The binder covered a largely helical surface of 3-hydroxyisobutyrate dehydrogenase from Desulfoluna spongiiphila, where a strip of aromatic and aliphatic side chains runs between charged residues and beside a loop. All structures and binding outcomes described here were computed, and none was measured.

Target sequence: MKQEFRIGFIGLGKMGSAICAHILKEKYQVSVYNRTCAKAEPFVRKGAAVVGSPREAAEKSDIVLTSLMDDASVFEMCAGDDGAIAGLKPGGIHIGLTTILPSTANKLRDLHKENHTHYLAAPVLGRPDAAAAGSLISILGGDSGSIETVRPIVDCYSKKIIPIHGAPGRANALKVCVNYFAMTQMVMFGEVFAFTEKSDLHKEIIFGFAQMILVSPAR

Starting minibinder, 86 residues: SFIRRSLKRKLKSLVELYKESPNPEEHFQEAMEQALLLELADFKLLRSILEELFDESDDEESRRIIRRMIRLIRRFIREHFGDDDS

Modelled complex:
């Protein structure tokens, strides 16, 4: 049987729903909240309890995950009397899946610390189809103890965990670096495909070379 | 920011290159398909930069290419990220 942790899950968008489904598949006890309650209803059939607020989700939980749209949405769901922070018990851990600014992540850590709880920044790499396959790459930023405590939960939806100890905003900074690299790579492929067209080369040749280059010796 | 400025410069150069292609939409679509690590916020940033480039352009061919790229991003977002609630 899996760990005894009770799980709160806040935010059932495409990414959140896929991640939550993997956690439920591993038989964790899960309470779910979503602003649009119709999105939570399918999770009842998967064994989740539906709750009426972020606070209630956190009150029923040892660990809360949030998967939201942006920095503002995270504060809306976490701060204040009905927010997740108010509901977490001392020693509780919040795993933040939303891509937010490094400064926002560090501010959230400070708010949680005031309440004797822990915040981990856990941005993911991959799209909803990778989430559905349980093959996301997770960057997990925060204190080492909390990172190790939540690792079994993060493993439910991740093929790789990259721990970043210390200030949680460091995980978000790494995410920014990887995103910039990936966006630059996308534009570069757009250019290369046009060049192969001009030279009567099939773009499949480029895929072969890109694969070979990415397997370079350790750097 | 540095990242926005760098990407804007690269996208502007890409648009100029695409003037010489009979099928620039195919290349851009494939590039987006290969970008497996990009998330919704990244595509929104790319779209925002292209919108800025469209507003700055006084060349009709550039504007046509940029408009098509923006349309492709919007479609890509709907198909892969079409989630509006959390």
């Amino acid at each position: 049987m899996k760990q005894e942790f009770r799980i709160g899950f806040i935010g059932l968008g495409k990414m959140g729903s896929a991640i939550c489904a993997h956690i439920l598949k591993e038989k964790y006890q899960v309470s779910v909240y979503n602003r649009t309650c119709a999105k939570a209803e399918p999770f009842v059939r998967k064994g989740a309890a539906v709750v009426g607020s972020p606070r209630e989700a956190a009150e029923k939980s040892d660990i809360v995950l949030t998967s939201l749209m942006d920095d503002a949405s995270v504060f809306e769901m976490c701060a204040g009397d009905d927010g997740a922070i108010a509901g977490l018990k001392p020693g509780g851990i919040h795993i933040g899946l939303t891509t937010i600014l490094p400064s926002t992540a560090n501010k959230l850590r400070d708010l949680h610390k005031e309440n004797h709880t822990h915040y981990l920044a856990a941005p993911v790499l991959g799209r909803p189809d990778a989430a559905a396959a349980g093959s996301l790459i997770s960057i997990l930023g925060g204190d080492s103890g909390s990172i190790e405590t939540v690792r079994p939960i993060v493993d439910c939806y991740s093929k790789k965990i990259i721990p970043i100890h210390g200030a949680p905003g460091r995980a978000n900074a790494l995410k920014v670096c990887v995103n910039y690299f990936a966006m630059t790579q996308m534009v570069m492929f757009g250019e290369v495909f046009a060049f192969t067209e001009k030279s009567d080369l099939h773009k499949e040749i480029i895929f072969g070379f890109a694969q070979m280059i990415l397997v370079s010796p350790a750097r | 920011s540095f990242i926005r400025r760098s990407l804007k410069r690269k996208l502007k150069s890409l648009v100029e290159l695409y003037k010489e292609s009979p099928n620039p939409e195919e290349h851009f679509q494939e590039a987006m398909e290969q970008a497996l690590l990009l998330e919704l916020a990244d595509f929104k940033l790319l779209r925002s930069i292209l919108e800025e480039l469209f507003d700055e352009s006084d060349d009709e061919e550039s504007r046509r290419i940029i408009r098509r790229m923006i349309r492709l991003i919007r479609r890509f977002i709907r198909e892969h990220f079409g989630d509006d609630d959390s």

At the start, binder helix 1 lay along the target from Y180 to K198. Helix 2 covered target M186, F189, F193 and F207, and the loop after it reached target K175. Helix 3 rested on target M183, and helix 4 met the target loop at R127 and P128. A script chose the changes, and each variant was made from and compared with the working design, meaning the best one so far. Changes always refer to binder residues.

## Variant 1

The model suggested that E33G+E39Y+L45H left affinity far lower than before. No reliable bound arrangement emerged, so only the old contacts offered clues. Binder E39 had formed a salt bridge with target K175 and a hydrogen bond to target T99, while binder L45 lay against target M183. Losing that charge, making position 45 polar or putting glycine in helix 2 could each have contributed.

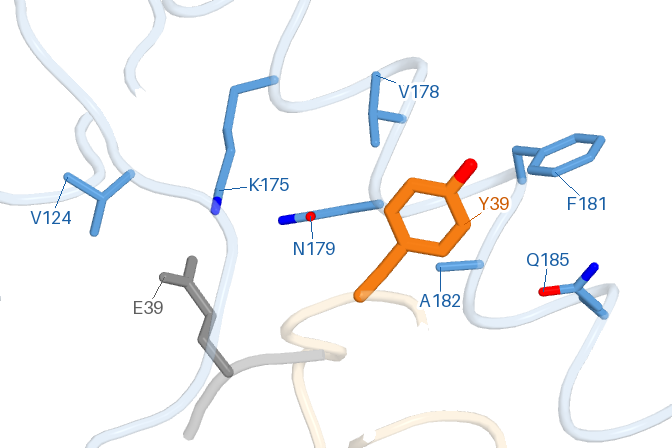
E39Y laid onto the earlier design's pose near target K175, V178 and N179, with the old side chain gray, the new one orange and target residues blue. These views use one predicted model apiece and draw its polar contacts as dashes; a bond that most other predictions lack is treated as absent in the text.

## Variant 2

Following S21V+N23R+A41M, predicted binding was reduced. Binder V21 traded serine's hydrogen bond to target E197 for packing there, binder R23 formed a salt bridge with the same glutamate, and binder M41 reached target A182, M183 and M186. Helix 1, however, lost contacts with target Y180, V187 and G190, which may have outweighed those gains.

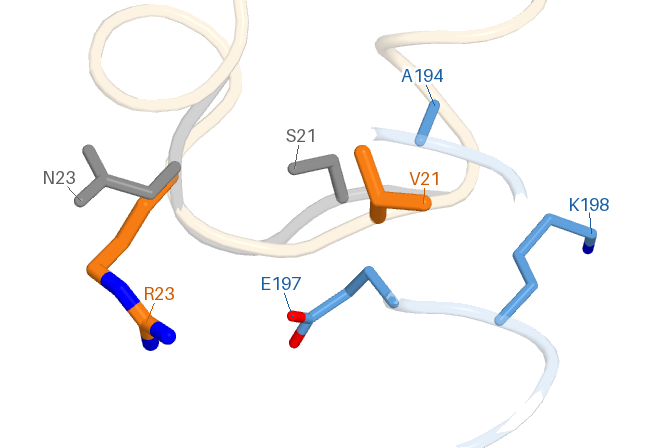
S21V and N23R beside target A194, E197 and K198.

## Variant 3

With F81Y+D83K+D85E present, the binder's hold was expected to stay about the same. Binder Y81 kept an aromatic ring against target R127 and P128, and its backbone gained a hydrogen bond to target K14. Binder positions 83 and 85 had no lasting contact before or after, which may explain their tolerance. The starting sequence remained the working design.

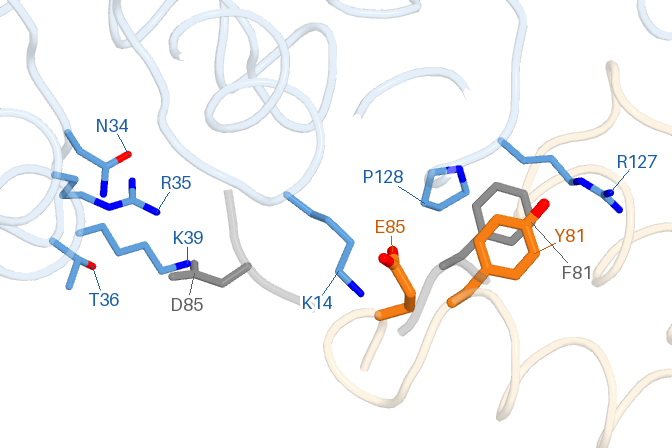
F81Y and D85E with target K14, K39, R127 and P128.

## Variant 4

The predicted status of E30D+Q34M+L36E was improved affinity, and this variant became the working design. In helix 2, Q34 had touched only target F207, whereas M34 lay against target F189, F193 and F207. Binder D30 formed a salt bridge with target K203, and binder position 36 stayed peripheral. A flexible, nonpolar methionine suits an aromatic patch and was a plausible source of the gain, though it was not tested alone.

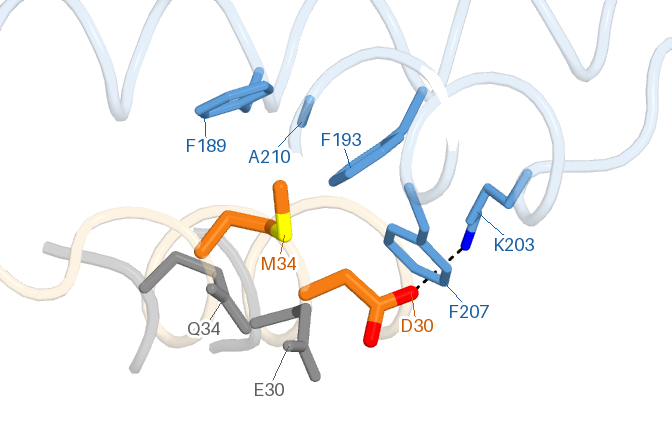
Q34M and E30D beside target F189, F193, K203 and F207.

## Variant 5

According to the model, S21A+P22K+E36V left affinity about where it was. Binder A21 gave up serine's hydrogen bond to target E197, but the backbone at binder positions 22 and 23 bonded to that glutamate, perhaps compensating. Binder V36, like the glutamate before it, only grazed target R127. The changes were not kept.

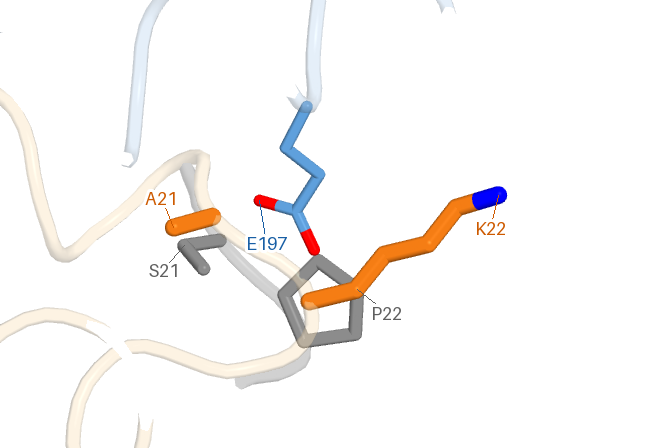
P22K and S21A next to target E197.

## Variant 6

After A31K+E39P+D83T, computed binding was greatly reduced, and the binder could not be placed with confidence. Binder A31 had sat against target M186 and F189, a nonpolar spot probably ill suited to a long, charged lysine. Proline at binder position 39 also removed the carboxylate that paired with target K175, so the loss could not be assigned to one change.

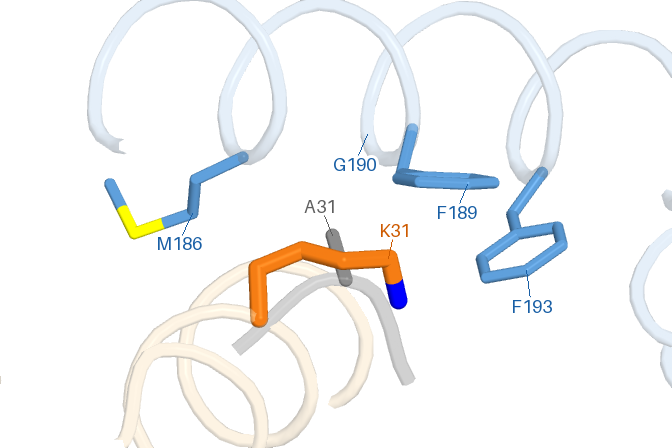
A31K among target M186, F189, G190 and F193.

## Variant 7

With D30E+A31Y+F81S in place, the binder's hold was predicted to loosen sharply, and no dependable complex was found. The starting design had already accommodated E30, making the other changes likelier causes. Tyrosine may have been too bulky for alanine's place against target M186 and F189, and F81S removed the ring that had covered target R127 and P128.

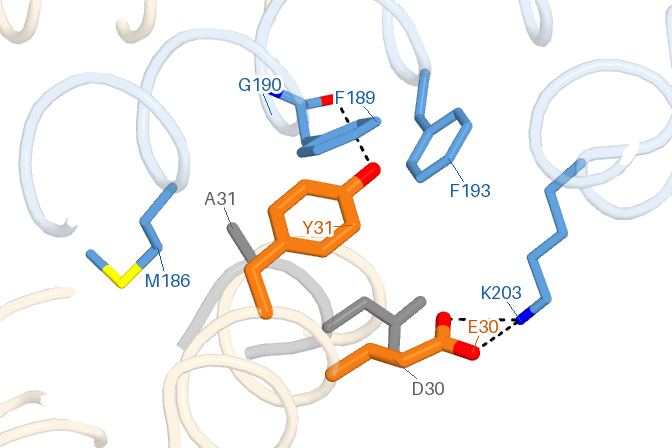
A31Y and D30E with target M186, F189, F193 and K203.

## Variant 8

For Y18F+S21V+P22E, modelled affinity improved over the working design, and all three changes were carried forward. Binder F18 lost tyrosine's hydrogen bond to the backbone of target G190 but still packed against target G190 and A194. Binder V21 settled against target A194, E197 and K198, while the backbone of binder E22 and N23 bonded to target E197. Added nonpolar packing may have helped, although S21V had also appeared in the poorer variant 2, so valine did not guarantee a gain.

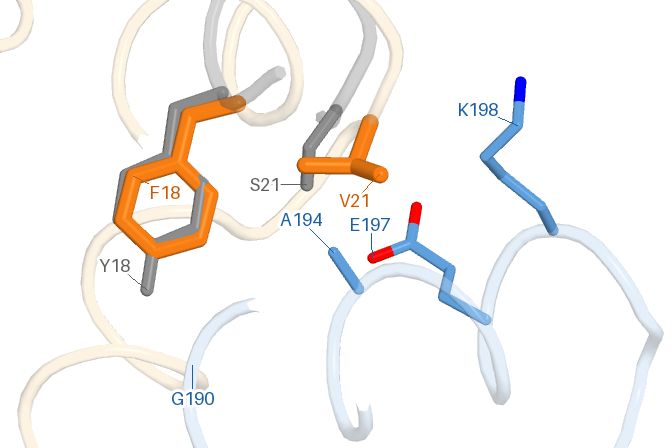
Y18F and S21V beside target G190, A194, E197 and K198.

## Variant 9

The model indicated that L7F+F43P+F76N left affinity much lower. Binder F7 kept leucine's contacts with target Y180 and M183 and added target V187, but binder F2 came off target Y180. Binder N76 largely lost phenylalanine's contact with target R127. Proline may also have distorted helix 3, since it lacks the backbone NH used in helical hydrogen bonds.

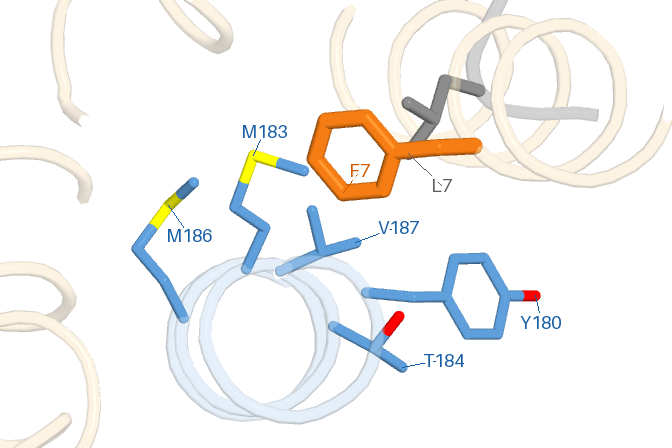
L7F with target Y180, M183 and V187.

## Variant 10

Following N23Q+E39L+H80M, predicted binding fell steeply, leaving the binder's placement uncertain. Binder E39 had bonded to the backbone of target G126 and paired with target K175, and a leucine side chain can do neither. This seemed the likeliest cause, since binder N23 had bonded through its backbone and binder H80 had hardly met the target.

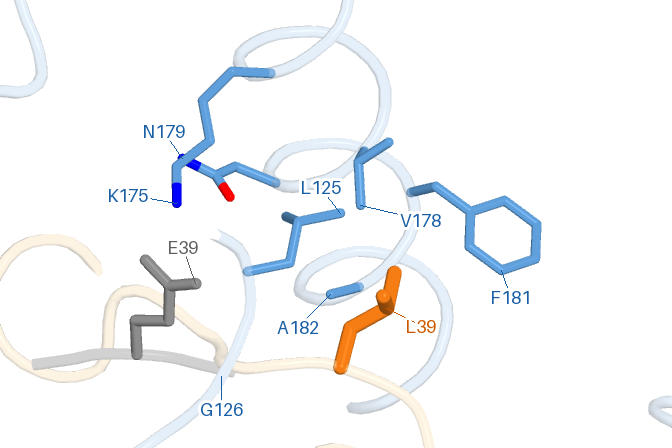
E39L laid onto the earlier design's pose near target L125, G126 and K175.

## Variant 11

Given D30A+A31G+D42P, the binder's grip was expected to hold roughly steady. Binder A30 lost the salt bridge to target K203 but still packed there and on target F193, suggesting that the charge was dispensable. Binder G31 only brushed the patch that alanine had filled, and binder P42 kept contact with target N179 and M183. The working design was unchanged.

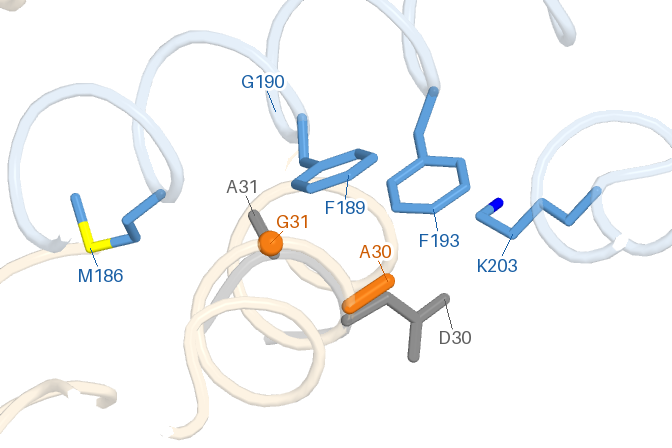
A31G and D30A beside target M186, F189, F193 and K203.

## Variant 12

The computed status of F2R+I3V+D30Q was diminished affinity. Binder R2 lost phenylalanine's contact with target Y180, though binder V3 still reached that ring. Binder Q30 lay against target F193 and F207, without a salt bridge to target K203. Since variant 11 had tolerated losing that bridge, weaker packing at the start of helix 1 was a reasonable suspect.

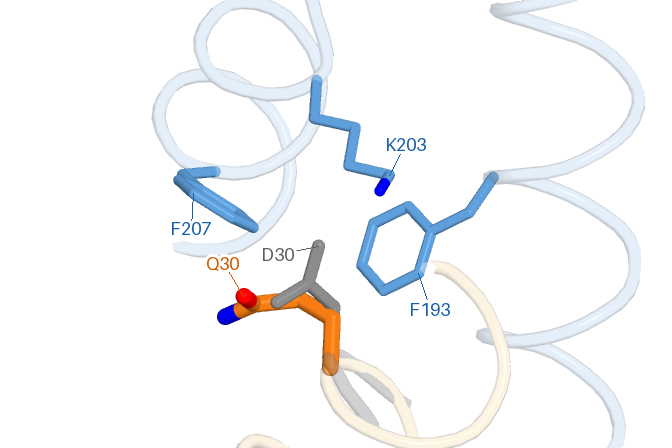
D30Q near target F193, K203 and F207.

## Variant 13

The model suggested that S6E+V21E+E39D left affinity far below that of the working design. Binder E21 put a negative charge close to target E197, probably repelling it, and neighbouring binder F18 and E22 lost contacts. Binder E6 lacked serine's hydrogen bond to target Y180. The shorter D39 kept the binder's salt bridge to target K175 but no longer bonded to target G126.

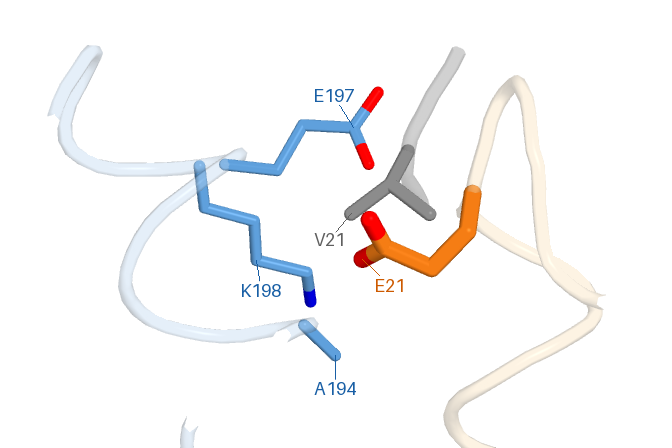
V21E beside target A194, E197 and K198.

## Variant 14

After L17M+G82A+D84V, modelled binding was essentially unaltered. Binder M17 stayed against target E191 but lost target A194. In the binder's tail, V84 picked up target P128 and A82 made no persistent contact. These small exchanges appeared to matter little, and the changes were not kept.

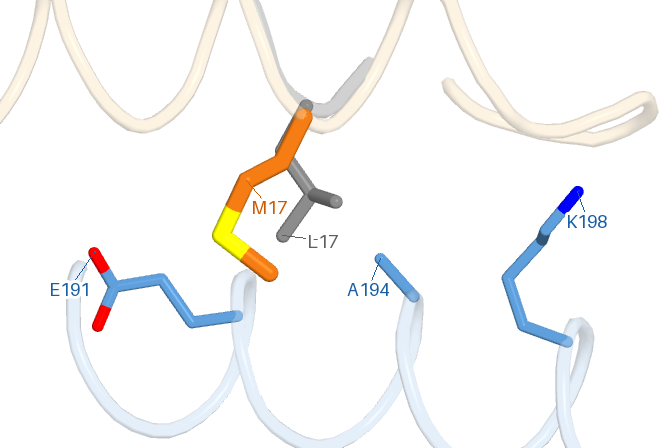
L17M with target E191, A194 and K198.

## Variant 15

With L14I+E22F+A31Y present, the binder's hold was predicted to loosen greatly, and no convincing bound position emerged. As in variant 7, tyrosine replaced a small residue facing target M186 and F189, again suggesting crowding. Isoleucine's different branching could also have disturbed the packing of helix 1 on target V187, G190 and E191.

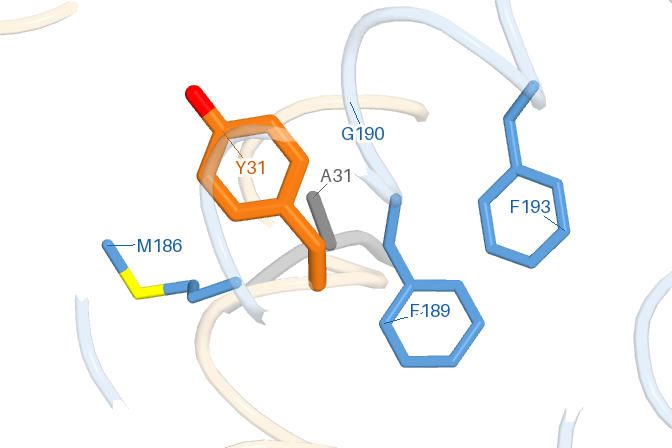
A31Y among target M186, F189, G190 and F193.

## Variant 16

For I3L+L7N+A35N, predicted affinity was much diminished versus the working design. Binder L3 and N7 still touched target Y180, but N7 lost target M183. Binder N35 gained hydrogen bonds to target Q185 and the backbone of target A182 while giving up target M186. The new polar bonds apparently did not repay the loss of packing on these methionines.

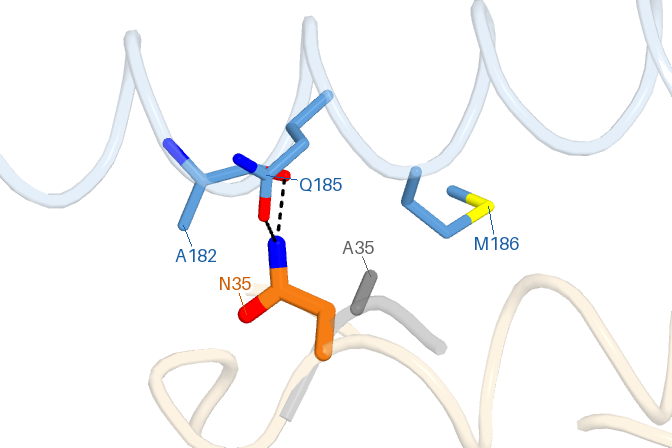
A35N beside target A182, Q185 and M186.

## The final design

The best design overall was variant 8, which carried Y18F+S21V+P22E together with E30D+Q34M+L36E. It was predicted to bind far better than the start, and its interface was modelled with confidence.

Final sequence: SFIRRSLKRKLKSLVELFKEVENPEEHFQDAMEMAELLELADFKLLRSILEELFDESDDEESRRIIRRMIRLIRRFIREHFGDDDS

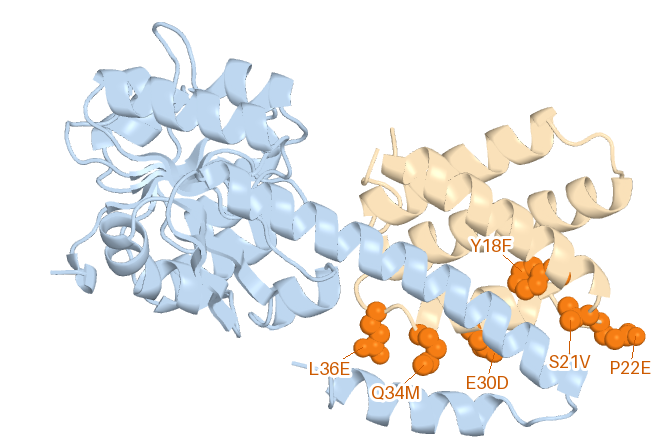
The whole final complex, with the target pale blue, the binder pale orange and side chains that differ from the start as orange spheres.

## What the target wants

Because changes came in groups, preferences at single positions remained inferences. The predictions favored nonpolar cover along the target's helical strip: binder F2, I3 and L7 on target Y180, binder L38, L45 and L46 on target M183, and binder M34 among target F189, F193 and F207. Near target A194 and E197, they favored binder F18 and V21, with the adjoining loop's backbone supplying hydrogen bonds. They also favored a small residue at binder position 31 and glutamate at 39, long enough to reach both target K175 and G126. Binder positions 30 and 36 and the tail appeared more permissive.

The predictions disfavored variants with bulk at binder position 31, any tested replacement of E39, a negative charge at 21, or polar residues at 2, 7, 35 or 45, where nonpolar side chains had covered the target.